Interviewer: The target is aminoglycoside 6'-N-acetyltransferase, from the Terrabacteria group: MELSGEQVLLRPVADHEIEILAGIVREPEVAAWWPPPDDYEGMLVVVHEGEVIGAIQFDEENDPEFRRAGIDIFLTARQHGKGLGTDAVRTLARWLVRERGHHRLTIDPAAANTVAIRSYRKVGFKPVGVMRAYWRNHRTGVWEDGLLMDLLAEELT

The starting minibinder is: MERQYNRFEYRRALRVFREAYFEKRGVDEDDPEAEREMRRTFRELIARRPDLTPREVREAAERL

Backbone model:
């Protein structure tokens, strides 16, 4: 599976790329929101100009009464602020809508992660609400707020 | 209770378990009963083996 955006390519992680992703996750700006994964099974790498710059994953609820899909992403801080995260999320969102048949997508950044929230708004995600004490910050042990955001298929830009 | 999945790990573990579960069985993955049974099986697995990584969860599903 390979998905092409305007500037990024999404494809399965290769074994030799695990060390690259582990290095990205250790960057302070990424580690603020992402605990180091035990493995990278099921992730897609985000590739820009031939360089692996991060990873993206999705999950699905396929029960006919509650159908949705969710997206999680991290990128190297060296590539923040260039629209690459927006492009990666949009690329996966399009595939989830068009090929997997989802009408509603969700994403749940930390409420304090204003950079990520702005990026997701550009894709078409809208705030639903603050989920209080939603995630445990692995660096501090403190339960912190998340922002639930969603997007309907017709709102995808 | 040595290791707990964070939400990113849980999402990946469930997704890779689901993929392997339905690939192995060849049942209609749009069948709600099959989806519920898959999720029950997944929850039972991680309750017994909270130490498994998502890769190990995929491998376990392949053996069912």
């Amino acid at each position: 599976m390979e998905l092409s955006g305007e500037q990024v390519l999404l494809r399965p992680v290769a074994d030799h790329e695990i060390e690259i992703l582990a290095g990205i996750v250790r960057e302070p700006e990424v580690a603020a929101w992402w605990p180091p994964p035990d493995d990278y099974e099921g992730m897609l790498v985000v590739v820009h100009e031939g360089e692996v710059i991060g990873a993206i994953q999705f999950d699905e609820e396929n029960d006919p009464e509650f159908r949705r899909a969710g997206i999680d992403i991290f990128l190297t801080a060296r590539q923040h602020g260039k629209g690459l995260g927006t492009d990666a999320v949009r690329t996966l969102a399009r595939w989830l809508v068009r090929e997997r048949g989802h009408h509603r997508l969700t994403i749940d950044p930390a409420a304090a992660n204003t950079v990520a929230i702005r990026s997701y708004r550009k894709v078409g995600f809208k705030p639903v609400g603050v989920m209080r004490a939603y995630w445990r910050n692995h660096r501090t042990g403190v339960w912190e707020d998340g922002l639930l955001m969603d997007l309907l298929a017709e709102e995808l830009t | 209770m040595e290791r707990q999945y964070n939400r990113f790990e849980y999402r990946r573990a469930l997704r890779v378990f689901r993929e392997a579960y339905f690939e192995k069985r060849g049942v209609d993955e749009d069948d709600p009963e099959a989806e519920r049974e898959m999720r029950r099986t997944f929850r039972e697995l991680i309750a017994r083996r909270p130490d498994l990584t998502p890769r190990e969860v995929r491998e376990a599903a392949e053996r069912l």

Designer: All structures and outcomes here are model predictions, untested by experiment.

Interviewer: Any binding penalty from the binder mutations R7W and R39Q?

Designer: Yes, a predicted penalty. Trp7 still meets target Tyr134 but loses arginine's salt bridge to target Asp108 and contact with Trp135. Gln39 only grazes target Glu61, formerly a salt-bridge partner. Removing both charge pairs probably hurts.

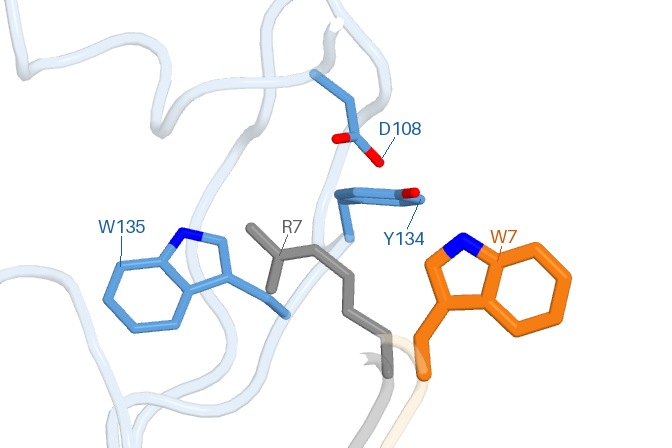
R7W near target Asp108, Tyr134 and Trp135, with the old side chain gray, the new orange and target residues blue. Each close-up shows one of several predicted models, with close polar atoms joined by dashes; the description keeps to bonds found in a majority of the models.

Interviewer: Do R7G and R15Q improve binding?

Designer: No, they're predicted to be roughly neutral, so the starting sequence remains the working design. Gly7 loses arginine's contacts, while Gln15 lies along target Phe58 to Glu60, hydrogen-bonding to Glu60. The effects may cancel.

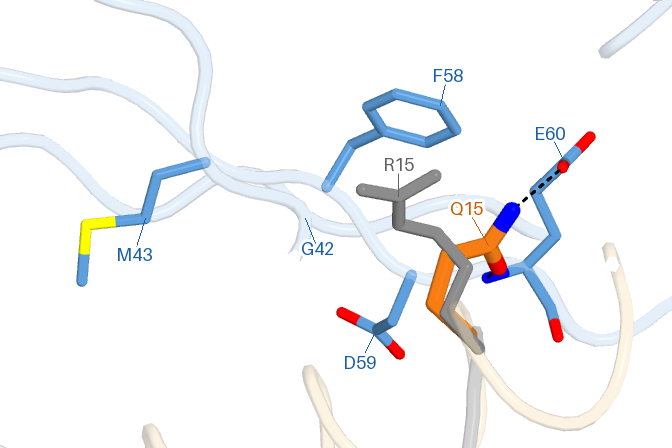
R15Q near target Phe58, Asp59 and Glu60.

Interviewer: Is the candidate with R18Q and R39N a stronger binder or a weaker one?

Designer: A far weaker one in the prediction, with no reliable placement. Binder Arg18 merely sat near like-charged target Arg100, so I suspect the loss of Arg39's bonds to target Glu60 and Glu61.

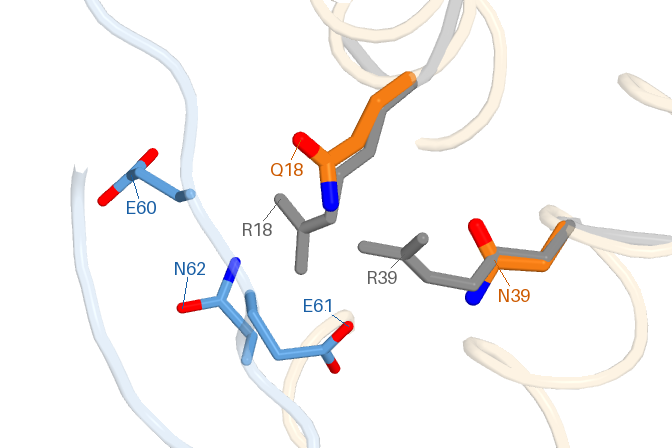
R39N and R18Q overlaid on the earlier pose, with target Glu60, Glu61 and Asn62.

Interviewer: Quick sanity check on N6G with R58Q: gain, loss, or wash?

Designer: A large predicted loss, leaving the pose uncertain. Asn6 rested against target Pro35, and Arg58, in the binder's third helix, paired with target Glu41. A looser loop or the missing charge could be responsible.

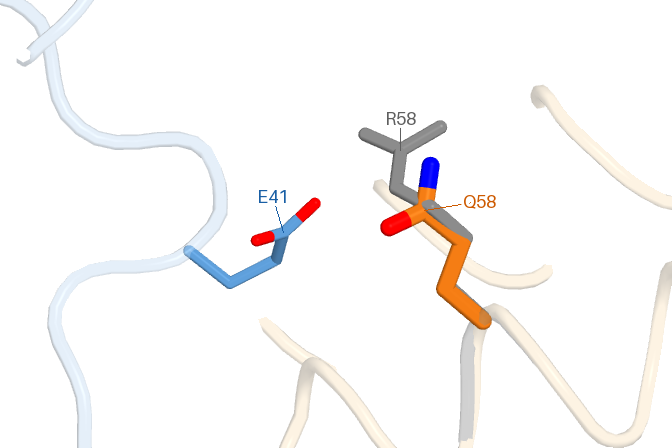
R58Q overlaid on the earlier pose, near target Glu41.

Interviewer: Do R3G and R11I weaken or strengthen binding?

Designer: They sharply weaken predicted binding, and no convincing complex forms. Arg3 paired with target Asp38, while Arg11, in the first helix, bridged target Asp72 and Asp108. Neither replacement can complement those acids.

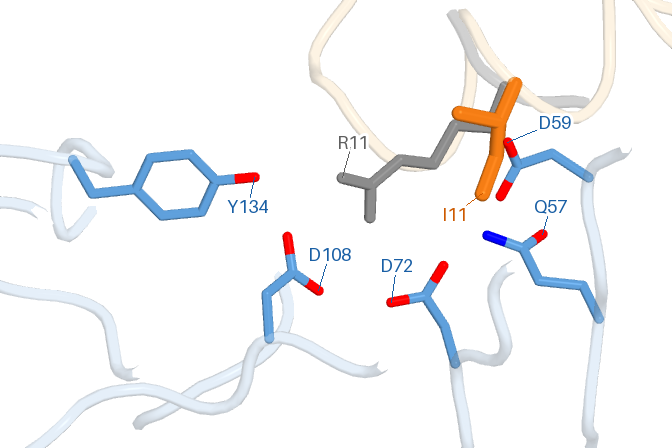
R11I near target Asp59, Asp72, Asp108 and Tyr134.

Interviewer: Any penalty from F8Y with R55K?

Designer: Yes, modelled binding falls. Tyr8 keeps phenylalanine's contacts, including target Trp34, Pro35 and Asp72. Lys55 touches target Glu41 without arginine's salt bridge. That loss or tyrosine's added hydroxyl might explain it.

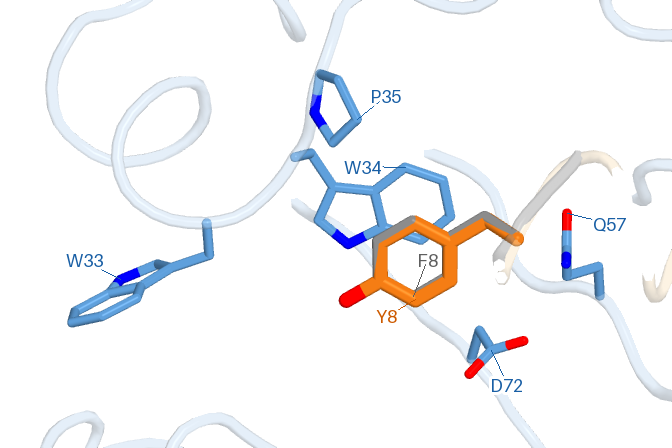
F8Y near target Trp34, Pro35, Gln57 and Asp72.

Interviewer: Do N6S and R55T improve binding?

Designer: No, they make predicted binding worse. Ser6 hardly reaches target Pro35. Thr55 hydrogen-bonds to target Asp39 but gives up Glu41. Both side chains may be too short.

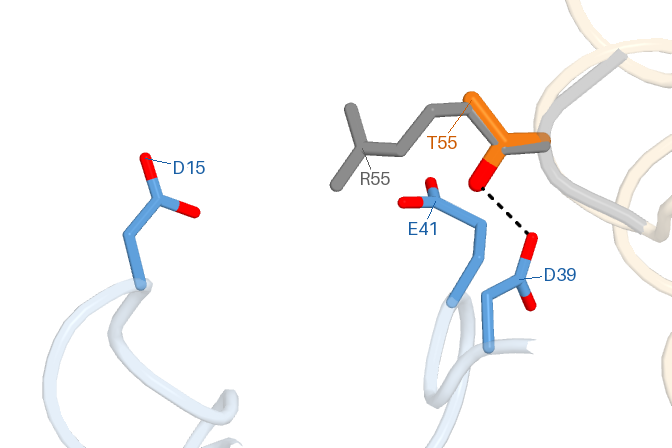
R55T near target Asp39 and Glu41.

Interviewer: Which describes R7Y with R11Y: stronger or weaker?

Designer: Much weaker, as modelled, with no dependable pose. Tyrosines can pack and hydrogen-bond, but cannot replace these arginines' salt bridges to target Asp72 and Asp108, which is the likely problem.

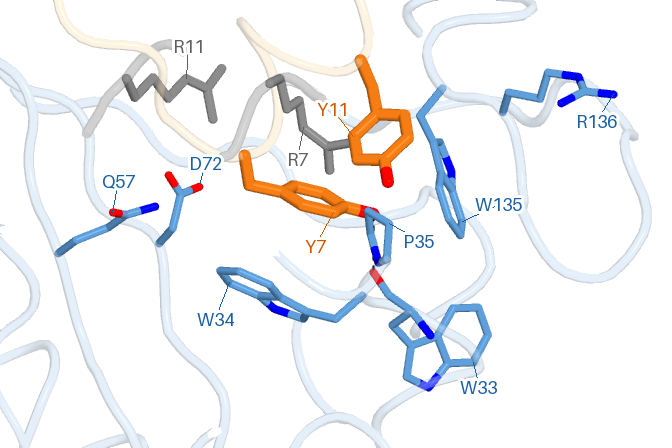
R7Y and R11Y near target Trp34, Asp72 and Trp135.

Interviewer: F8Y with V16R: gain, loss, or wash?

Designer: A heavy predicted loss, and the binder's position is unresolved. Val16 lay against target Glu41, where arginine might seem attractive. F8Y kept its pose earlier, so crowding by Arg16 is plausible, though unproven.

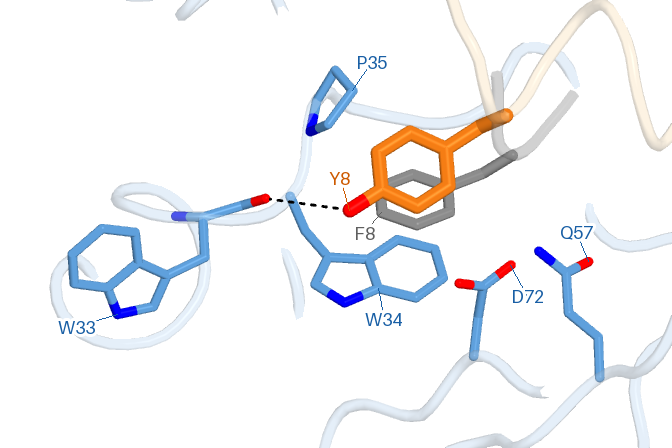
F8Y near target Trp33, Trp34 and Pro35.

Interviewer: Do R15H and E29R weaken or strengthen binding?

Designer: They strengthen predicted binding, and both enter the working design. His15 keeps contact with target Phe58 but drops arginine's backbone hydrogen bonds, and loop residue Arg29 approaches like-charged target Arg100. Neither obviously explains the gain. It may be indirect: binder Glu19 now pairs with target Arg100, and binder Glu35 hydrogen-bonds to target Asn62's backbone.

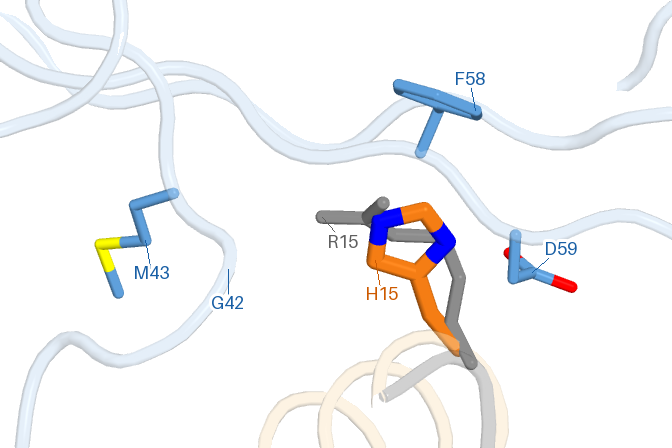
R15H near target Gly42 and Phe58.

Interviewer: Any penalty from R7P with P32A?

Designer: Yes, a computed penalty. Ala32 preserves contact with target Pro64. Pro7 retains target Tyr134 but loses Asp108 and Trp135, the likelier cost.

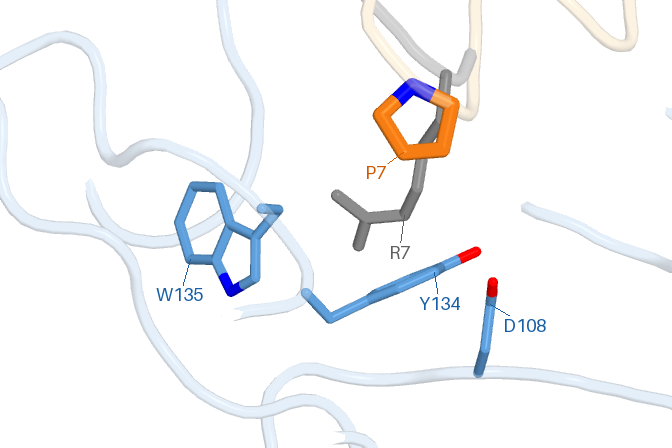
R7P near target Asp108, Tyr134 and Trp135.

Interviewer: Do R3E and N6W improve binding?

Designer: No, predicted binding is far worse. Reversing position 3's charge removes its salt bridge to target Asp38. Trp6 touches target Pro35 and His138, but its bulk may shift the first helix, since binder Phe8 loses its hydrogen bond to target Gln57, and binder Arg11 its bridge to target Asp72.

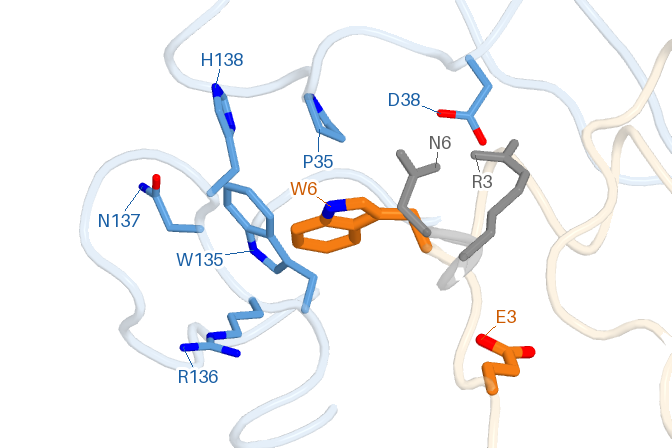
N6W and R3E near target Pro35, Asp38 and His138.

Interviewer: Do R18D and D30L make a stronger binder or a weaker one?

Designer: A stronger one, by prediction, so both are kept. Asp30 only brushed target Asn62 and Arg67, whereas leucine's larger, nonpolar side chain settles against them. Asp18 gives up the salt bridge Arg18 had formed with target Glu60, but also the likely repulsion from target Arg100, and binder Arg29 takes over that bridge. Either mutation could be helping.

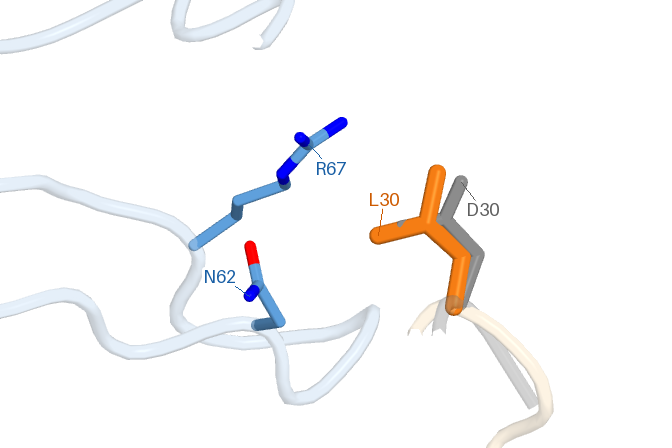
D30L near target Asn62 and Arg67.

Interviewer: Quick check on R7Y with H15V: gain, loss, or wash?

Designer: A large computed loss, without a trustworthy pose. Tyrosine removes the charge facing target Asp108. Valine, short and less suited to helices, may cover target Phe58 poorly.

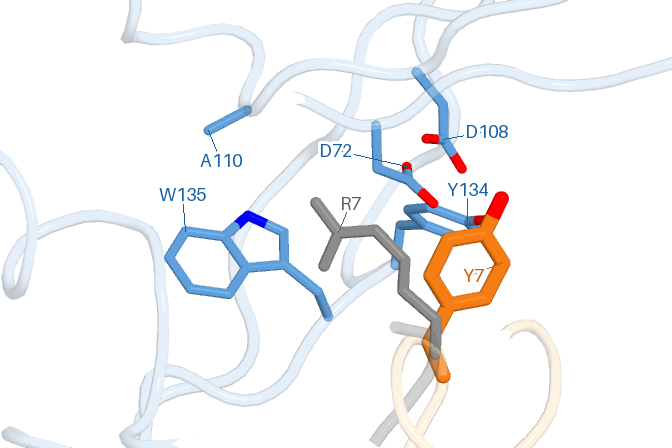
R7Y overlaid on the earlier pose, near target Asp108, Tyr134 and Trp135.

Interviewer: Do R3K and P32A weaken or strengthen binding?

Designer: They strengthen modelled binding and join the working design. Lys3 keeps the salt bridge to target Asp38, and Ala32 still touches target Pro64. Binder Glu9 regains a hydrogen bond to target Asp38's backbone, but otherwise the contacts explain little.

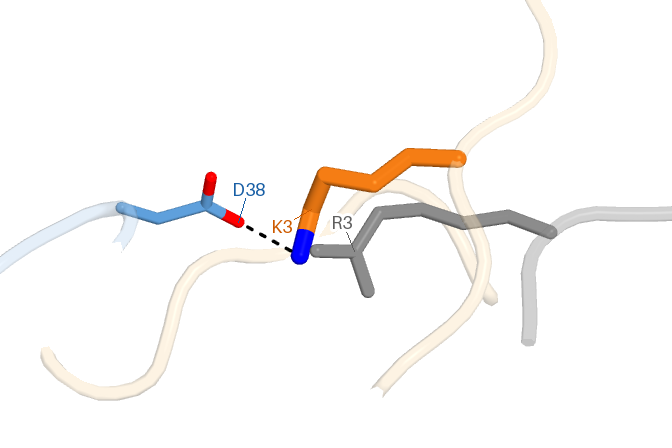
R3K near target Asp38.

Interviewer: Any penalty from F8M with R11E?

Designer: Yes, a severe predicted one, with no clear docking position. Glu11 would bring negative charge among target Asp59, Asp72 and Asp108, while Met8 lacks the ring that rested on target Trp34 and Pro35. Both could contribute.

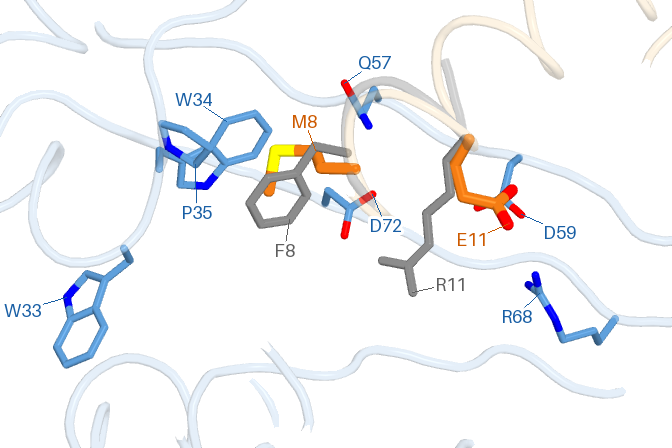
F8M and R11E overlaid on the earlier pose, near target Trp34, Pro35, Asp59 and Asp72.

Interviewer: Do R11H and H15Y improve binding?

Designer: No, expected binding is much worse, and the pose is unsettled. Histidine, shorter than arginine and mostly neutral, probably cannot bridge target Asp72 and Asp108. Tyr15's effect beside target Phe58 can't be separated out.

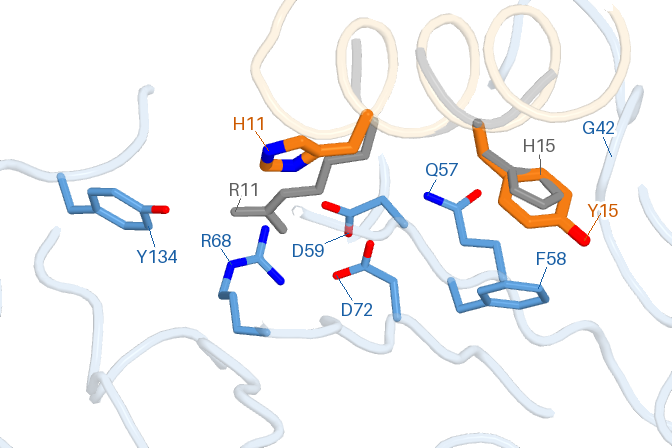
R11H and H15Y overlaid on the earlier pose, near target Phe58, Asp72 and Tyr134.

Interviewer: Is the candidate with R7P and P54V stronger or weaker?

Designer: Weaker, in the model. Pro7 loses target Asp108 and Trp135 and scarcely meets Tyr134, while binder Asn6 leaves target Pro35. Val54 makes a backbone hydrogen bond to target Asp39 and touches Glu41, apparently without compensating.

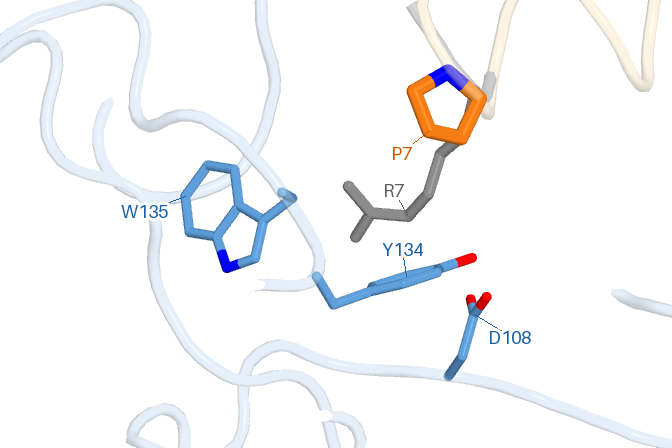
R7P near target Asp108, Tyr134 and Trp135.

Interviewer: Which design comes out best overall?

Designer: The one carrying R3K, R15H, R18D, E29R, D30L and P32A. It has a confidently modelled interface and is predicted to bind far better than the start: MEKQYNRFEYRRALHVFDEAYFEKRGVDRLDAEAEREMRRTFRELIARRPDLTPREVREAAERL

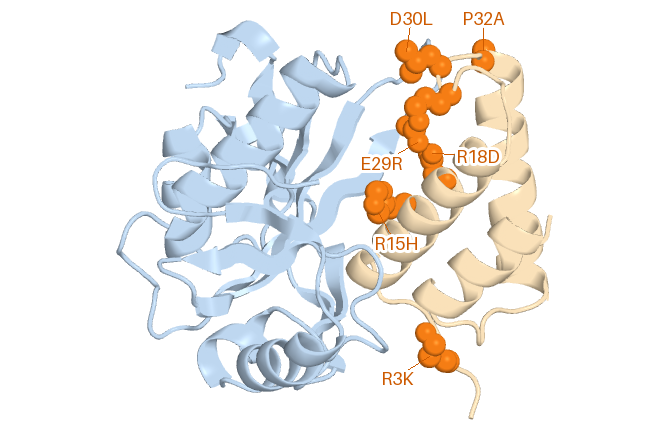
The final complex, with the target pale blue, the binder pale orange and mutated side chains as orange spheres.

Interviewer: What does this target want from a binder?

Designer: The predictions favor positive side chains aimed at its acidic patches, though paired mutations make individual roles inferences. The binder's first helix is central. Arg11 bridges target Asp72 and Asp108, and every candidate replacing it fares far worse. Phe8 supplies a ring against target Trp34 and Pro35. Arg12, never varied, grips the target loop around Asp39. Arg7 is worth keeping, although glycine is tolerated alongside R15Q.

Around that core, they favor Lys3 facing target Asp38, Arg39 facing target Glu61, and Val16, Arg55 and Arg58 near target Glu41. The gains also come with His15 against target Phe58, Arg29 rather than Arg18 pairing with target Glu60, and nonpolar Leu30 and Ala32 along the target loop from Asn62 to Arg67.

They disfavor acids at binder positions 3 and 11, proline or aromatics at 7, and replacing Asn6 or Phe8. Positive charge also seems to need the right position, since the candidate with Arg16 fares badly despite an acidic neighbor on the target.